Scientist: The target is the bacterial ECF RNA polymerase sigma factor SigE.

Target sequence: MSTFLQASIDPAIVSRARRGDMKAHELVYKAYAKPVYNLAIRILRDPHQAEEVMQDTFIEVIRKIGSYRGDAPVGAWIRRIAVNKALMVLRSAWHRLATPLEAEHLRPADDHIAMGDGLRAVECAELERQLAQLSPVTGAVIWLYDVEGYTHKEIGTMMGKTASFSKSQLSRGHEKLRRMMADAGEVETCMQVSNSY

Starting nanobody: EVQLLESGGGEVQPGGSLRLSCAASGFTFSDSRMSWYRQAPGKQREWVSTIYPLGLTSTAESVKGRFTISRDNAKNTLYLQMSSLRAEDTAVYYCAKLDEDAPSSFSPDSYYWGQGTLVTVKP

A model of the two together, with the target as the first chain:
Amino acid sequence: MSTFLQASIDPAIVSRARRGDMKAHELVYKAYAKPVYNLAIRILRDPHQAEEVMQDTFIEVIRKIGSYRGDAPVGAWIRRIAVNKALMVLRSAWHRLATPLEAEHLRPADDHIAMGDGLRAVECAELERQLAQLSPVTGAVIWLYDVEGYTHKEIGTMMGKTASFSKSQLSRGHEKLRRMMADAGEVETCMQVSNSY
Amino acid sequence: EVQLLESGGGEVQPGGSLRLSCAASGFTFSDSRMSWYRQAPGKQREWVSTIYPLGLTSTAESVKGRFTISRDNAKNTLYLQMSSLRAEDTAVYYCAKLDEDAPSSFSPDSYYWGQGTLVTVKP
Repeated sequence: MSTFLQASIDPAIVSRARRGDMKAHELVYKAYAKPVYNLAIRILRDPHQAEEVMQDTFIEVIRKIGSYRGDAPVGAWIRRIAVNKALMVLRSAWHRLATPLEAEHLRPADDHIAMGDGLRAVECAELERQLAQLSPVTGAVIWLYDVEGYTHKEIGTMMGKTASFSKSQLSRGHEKLRRMMADAGEVETCMQVSNSY
Repeated sequence: EVQLLESGGGEVQPGGSLRLSCAASGFTFSDSRMSWYRQAPGKQREWVSTIYPLGLTSTAESVKGRFTISRDNAKNTLYLQMSSLRAEDTAVYYCAKLDEDAPSSFSPDSYYWGQGTLVTVKP
């Protein structure tokens, strides 16, 4: 499950932030800064760009939370802002970083990047390593669909593409990942732990 | 057309176990996110568990550690293994597939639903 949906914050703090209470905004930042950074680093594979996306996200949260109507959990609302900013950065680099070699260069050496569920995060480290071998666009689609739970329509719209584009990227990315798992001779880890009972 | 058919419901004693199945057709099952939901009498339908194409799972806190979602892509079948059942688990259980073109995953209108299978845990 997305760490944005697992994070919780007192609705009273959200109401105070909507009224411009800066101490409430600090509490919102503390609750969601790590989920935002972790999302950004998965999409961008660059700690510097991920930090900038995180800061820009919370600047926009401060400016726009007064218009947040509660149609979705506040974590989902903040996540959408963060995804849009990360994808904007990815799109601008898209034309310059078309080579697979640069994608491999971006992987950070942090064992705790996926800390939404400690046990699942540890068991999913191999999946994250394999995702880094895909193009940044394909990896972003897989992360947004398989981890963050967006629809293909949402992903297509956020990427300035179509639902069909998102479906195609996912299908090709899944095929490559299944081949990598089969070639490694192991299929266990994240998928096998929950099936023992 | 998308078809989802649940089975495996029934009556059990508290602490008992059941395994639900959902036979799926009309879409590429191996690339689809699949979920279980449930609806107790007089309550809104609630999310139980989701399994993603690559095997990642997410489970509601109320049933975490007792319910395990799984899939068999070769048989196009979704499973829910339920154990340590309690009276509050009594509900109709639904297999759900997200509409690939849905504008959001938060609305019931974003899913294709099966007919449901009734699970009754006797008091």

All structures and binding outcomes here are computational predictions, and none has been measured.

Numbering each chain sequentially, what does F106->L in the binder's CDR3 do?

Colleague: It is predicted to be tolerated, with no clear gain, so the starting design remains the parent. The phenylalanine rests against target L5 and A76, whereas leucine only grazes those residues, A72 and P73. This nonpolar patch apparently does not require an aromatic ring.

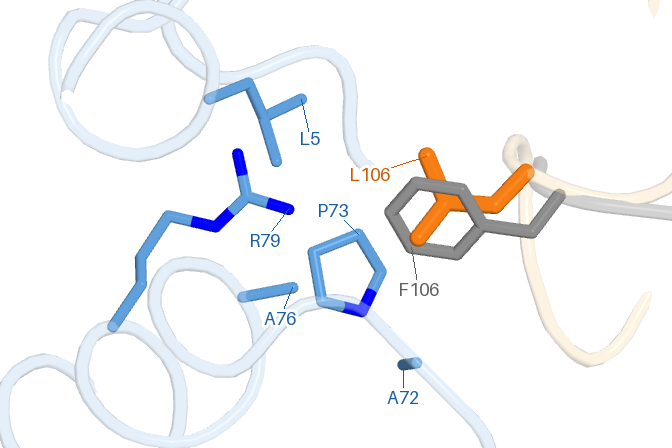
F106->L beside target L5, A72, P73 and A76, with the old side chain gray, the new one orange and target residues blue. Only one of the repeated predictions is pictured each time, with dashes for its possible hydrogen bonds; some don't hold up in repeat predictions, and the text doesn't count them.

Scientist: What about S104->M, in the same loop?

Colleague: Predicted affinity is lower, so serine stays. It only brushes target T151 and E154, and the methionine variant cannot be placed reliably. A long hydrophobic side chain may suit this polar edge poorly, but the contacts don't establish that.

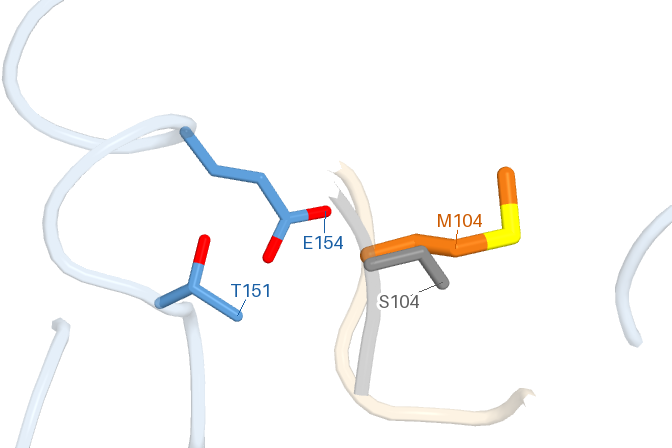
S104->M near target T151 and E154.

Scientist: And E100->D, also in CDR3?

Colleague: That is expected to help, and it becomes the parent. Glutamate hydrogen-bonds to target Y145 and lies against H152 and K167. Aspartate gives up that bond but keeps the packing and forms a salt bridge with K167. The shorter side chain probably positions its charge better in this pose.

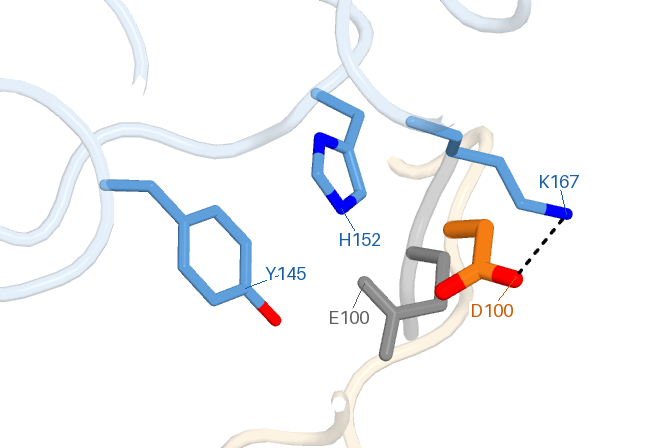
E100->D among target Y145, H152 and K167.

Scientist: How does P103->I fare?

Colleague: Predicted binding is about the same, and proline is kept. Either residue merely skims target T151, K153 and E154, suggesting that this CDR3 position contributes little directly.

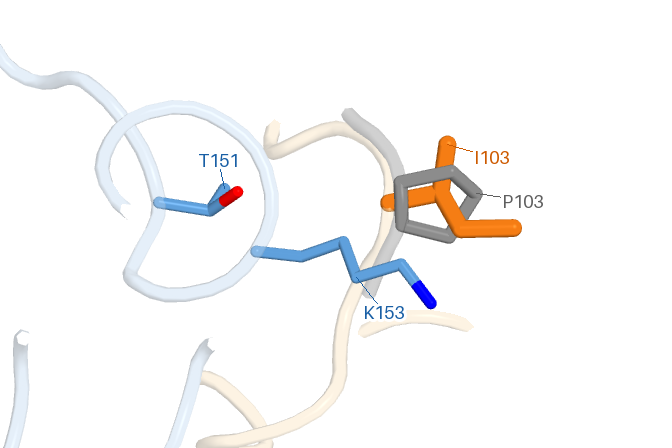
P103->I next to target T151 and K153.

Scientist: What happens with D31->N in CDR1?

Colleague: It is predicted to impair binding and is dropped. Aspartate hydrogen-bonds to target S171 and H174 and forms a salt bridge with R178. Asparagine hydrogen-bonds to H174 and R178, but a neutral amide cannot replace the charge pairing, which may explain the loss.

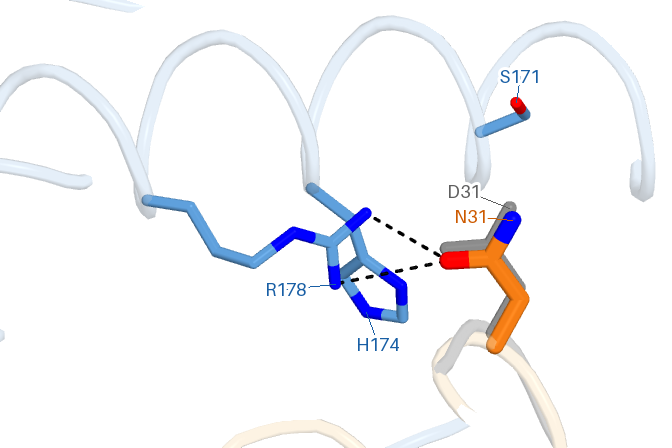
D31->N with target S171, H174 and R178.

Scientist: What does Y52->G + S58->A + D100->E give?

Colleague: This variant is predicted to bind more weakly, so the parent stands. In CDR2, glycine loses the tyrosine's packing against target D146 and G149, while alanine sits against M1. The pose shifts, and binder E100 bonds to target Y145 and the H152 and K153 backbone, without aspartate's bridge to K167. No single change can be blamed.

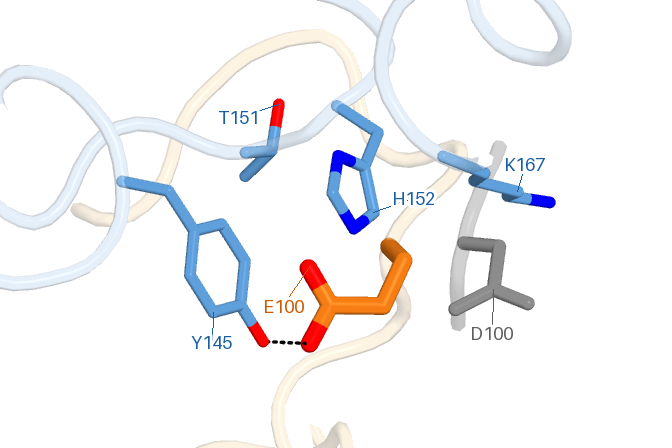
D100->E beside target Y145, T151, H152 and K167.

Scientist: And R33->V + T57->V + L98->Y, across all three loops?

Colleague: Predicted affinity is far lower, and none is retained. In the parent, R33 lies against target Y145 and G149 and hydrogen-bonds to their backbone and that of Y150. Binder L98 rests on target T151, while binder T57 makes only glancing contact. The variant has no dependable pose. Valine cannot supply arginine's side-chain hydrogen bonds, a plausible cause that this trial doesn't isolate.

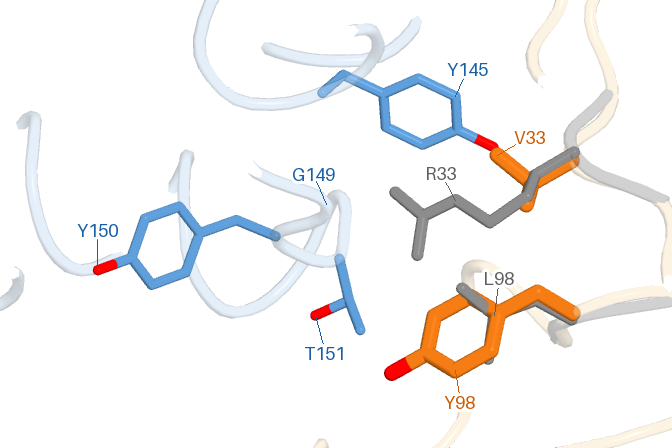
R33->V + L98->Y laid onto the parent's pose, with target Y145, G149, Y150 and T151.

Scientist: What comes of Y52->N + D101->E + S104->N?

Colleague: Together they are predicted to improve binding, and all three enter the parent. Binder N52 hydrogen-bonds to target D146, as an amide facing a carboxylate readily can. The longer E101 reaches target K167 for a salt bridge, while N104 stays peripheral. The pose also shifts, bringing binder L54 against target R178 and letting binder D100 bond to target Y145 and the H152 backbone, though binder D31 loses hydrogen bonds. The credit belongs to the combination.

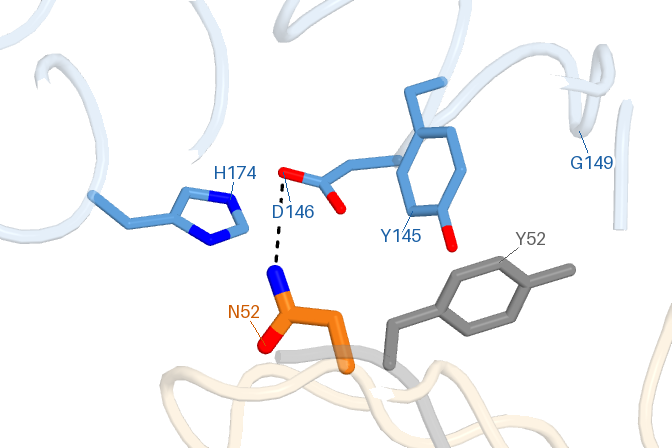
Y52->N near target Y145, D146, G149 and H174.

Scientist: How about D100->P?

Colleague: It is predicted to be tolerated, but aspartate stays. Proline loses the hydrogen bond to target Y145 yet preserves the backbone pairing with H152 and K153 as the pose adjusts. In this parent, the main chain at position 100 may matter more than its side chain.

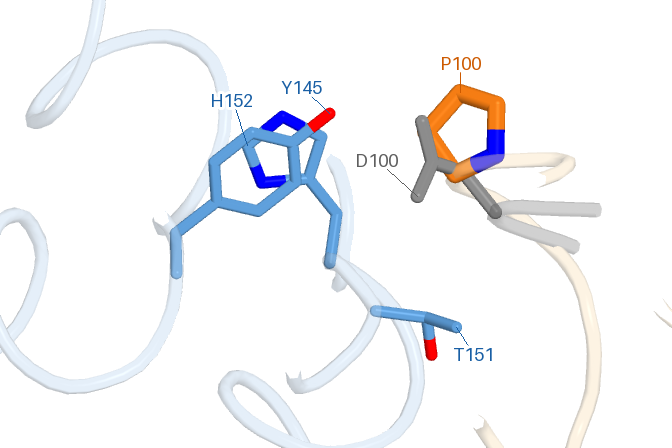
D100->P with target Y145, T151 and H152.

Scientist: What does S30->K do in CDR1?

Colleague: Predicted affinity hardly moves, so it is not adopted. Serine has no consistent partner. Lysine's backbone hydrogen-bonds to target R178, but the change also brings two positive charges close together, and the effects may cancel.

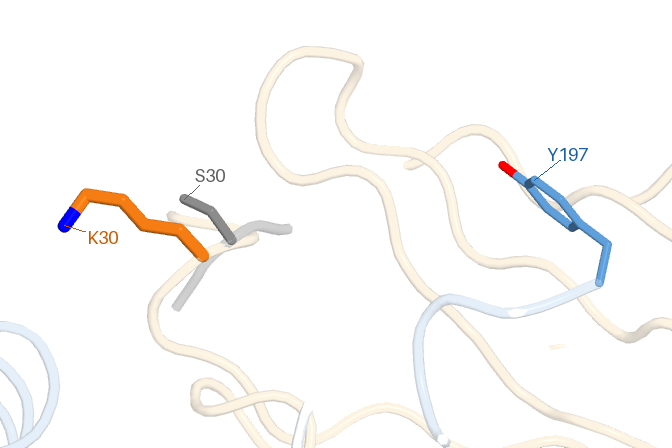
S30->K with target Y197.

Scientist: And L54->N in CDR2?

Colleague: It is predicted to be severely damaging, and leucine remains. Leucine nestles against target H174, L177 and R178. With asparagine the binder takes a different pose, where the amide bonds to the backbone of target Y145 and D146. The helical patch around L177 seems to need a hydrophobic partner.

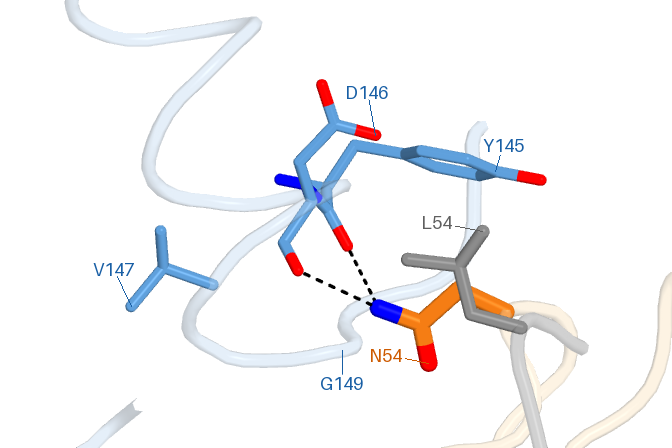
L54->N with the parent laid onto the new pose, beside target Y145, D146, V147 and G149.

Scientist: What about its neighbour, P53->F?

Colleague: That is expected to hurt, so proline is kept. Proline touches target H174, and phenylalanine also reaches D146 and L177. However, the pose shifts, binder N52 loses its bond to target D146, and binder L54 leaves H174 and L177. The bulky ring appears to gain contacts at its neighbours' expense.

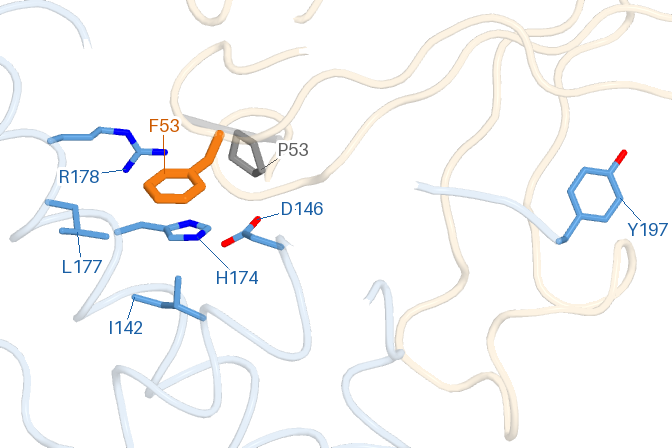
P53->F among target D146, H174, L177 and R178.

Scientist: How does D99->N + P103->A + S105->E compare?

Colleague: Predicted binding is level with the parent, which stays. Positions 99 and 103 hardly engage the target before or after. Binder S105 hydrogen-bonds to target E154 and the G149 backbone, whereas glutamate makes only light contact. In the shifted pose, binder N52 and L54 lose contacts while D31 regains bonds to target S171 and H174, perhaps compensating.

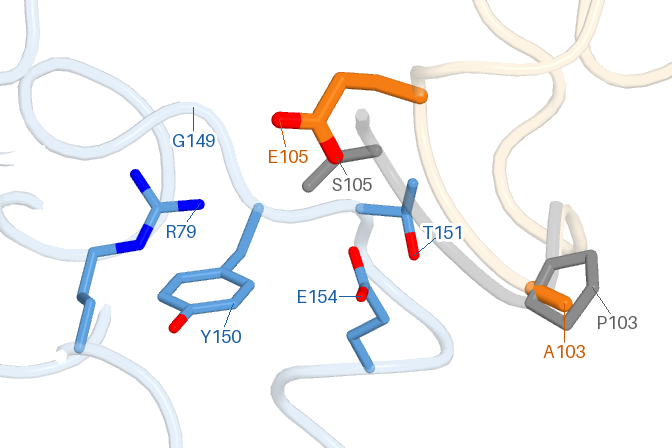
S105->E + P103->A near target R79, G149, Y150, T151 and E154.

Scientist: What does S58->M do in CDR2?

Colleague: Predicted affinity is higher, making this the parent. Serine scarcely reaches target M1, while methionine settles against V147. Its long, flexible, nonpolar side chain probably covers hydrophobic surface that serine cannot. Framework K64 also gains a salt bridge to target E123, although binder E101 loses its bridge to K167.

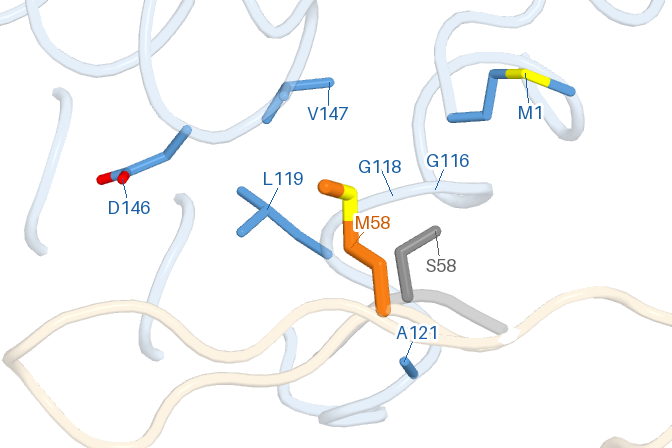
S58->M with target M1, L119, A121, D146 and V147.

Scientist: And D100->E alone, on this parent?

Colleague: It is predicted to be neutral, so aspartate stays. Both acids hydrogen-bond to target Y145 and pair with the H152 and K153 backbone. Aspartate no longer bridges to K167 in this pose, which may be why its earlier advantage disappears.

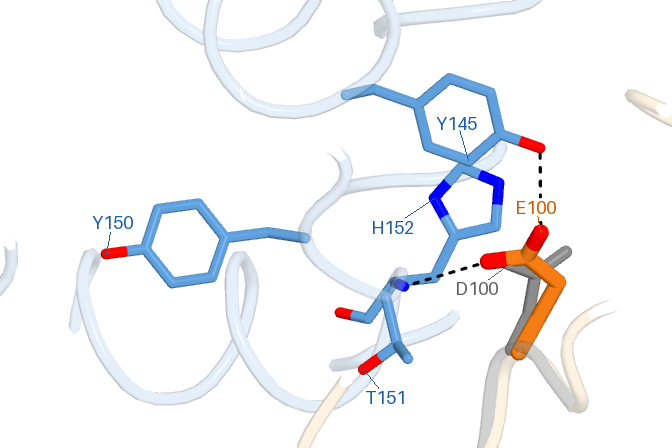
D100->E beside target Y145, Y150, T151 and H152.

Scientist: Which design ranks best overall?

Colleague: The one carrying Y52->N + S58->M + E100->D + D101->E + S104->N. It is predicted to bind far more tightly than the start, with a confidently modelled interface.

Its sequence is: EVQLLESGGGEVQPGGSLRLSCAASGFTFSDSRMSWYRQAPGKQREWVSTINPLGLTMTAESVKGRFTISRDNAKNTLYLQMSSLRAEDTAVYYCAKLDDEAPNSFSPDSYYWGQGTLVTVKP

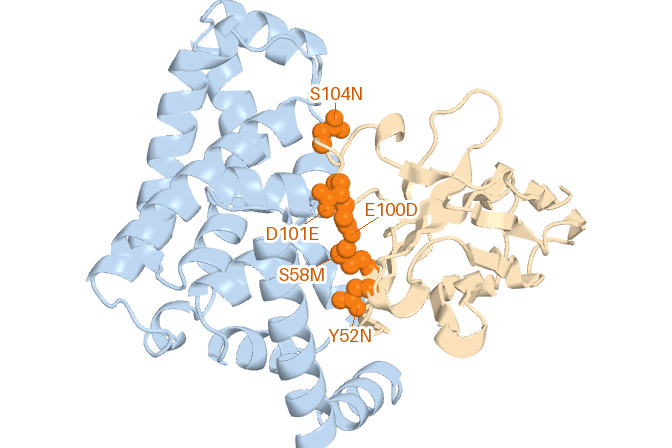
The whole final complex, with the target pale blue, the binder pale orange and side chains that differ from the start as orange spheres.

Scientist: So what does this target want from a binder?

Colleague: The predictions favor hydrophobic CDR2 side chains, with leucine at 54 against target H174, L177 and R178, and methionine at 58 against V147. Beside them, the best design has a compact proline at 53 and a hydrogen-bond donor at 52 facing target D146.

The target stretch from Y145 to E154 is held largely by hydrogen bonds, from binder R33, S105 and the CDR3 backbone at 100 and 102, with binder L98 resting on target T151. An acid is preferred to an amide at binder position 31, at least when it pairs with target R178. Positions 30, 103 and 106 accept the alternatives tried, as does 100 in the later parents.

The predictions argue against a polar residue at 54, a bulky ring at 53, methionine at 104, and the joint replacement of R33, T57 and L98 tried here.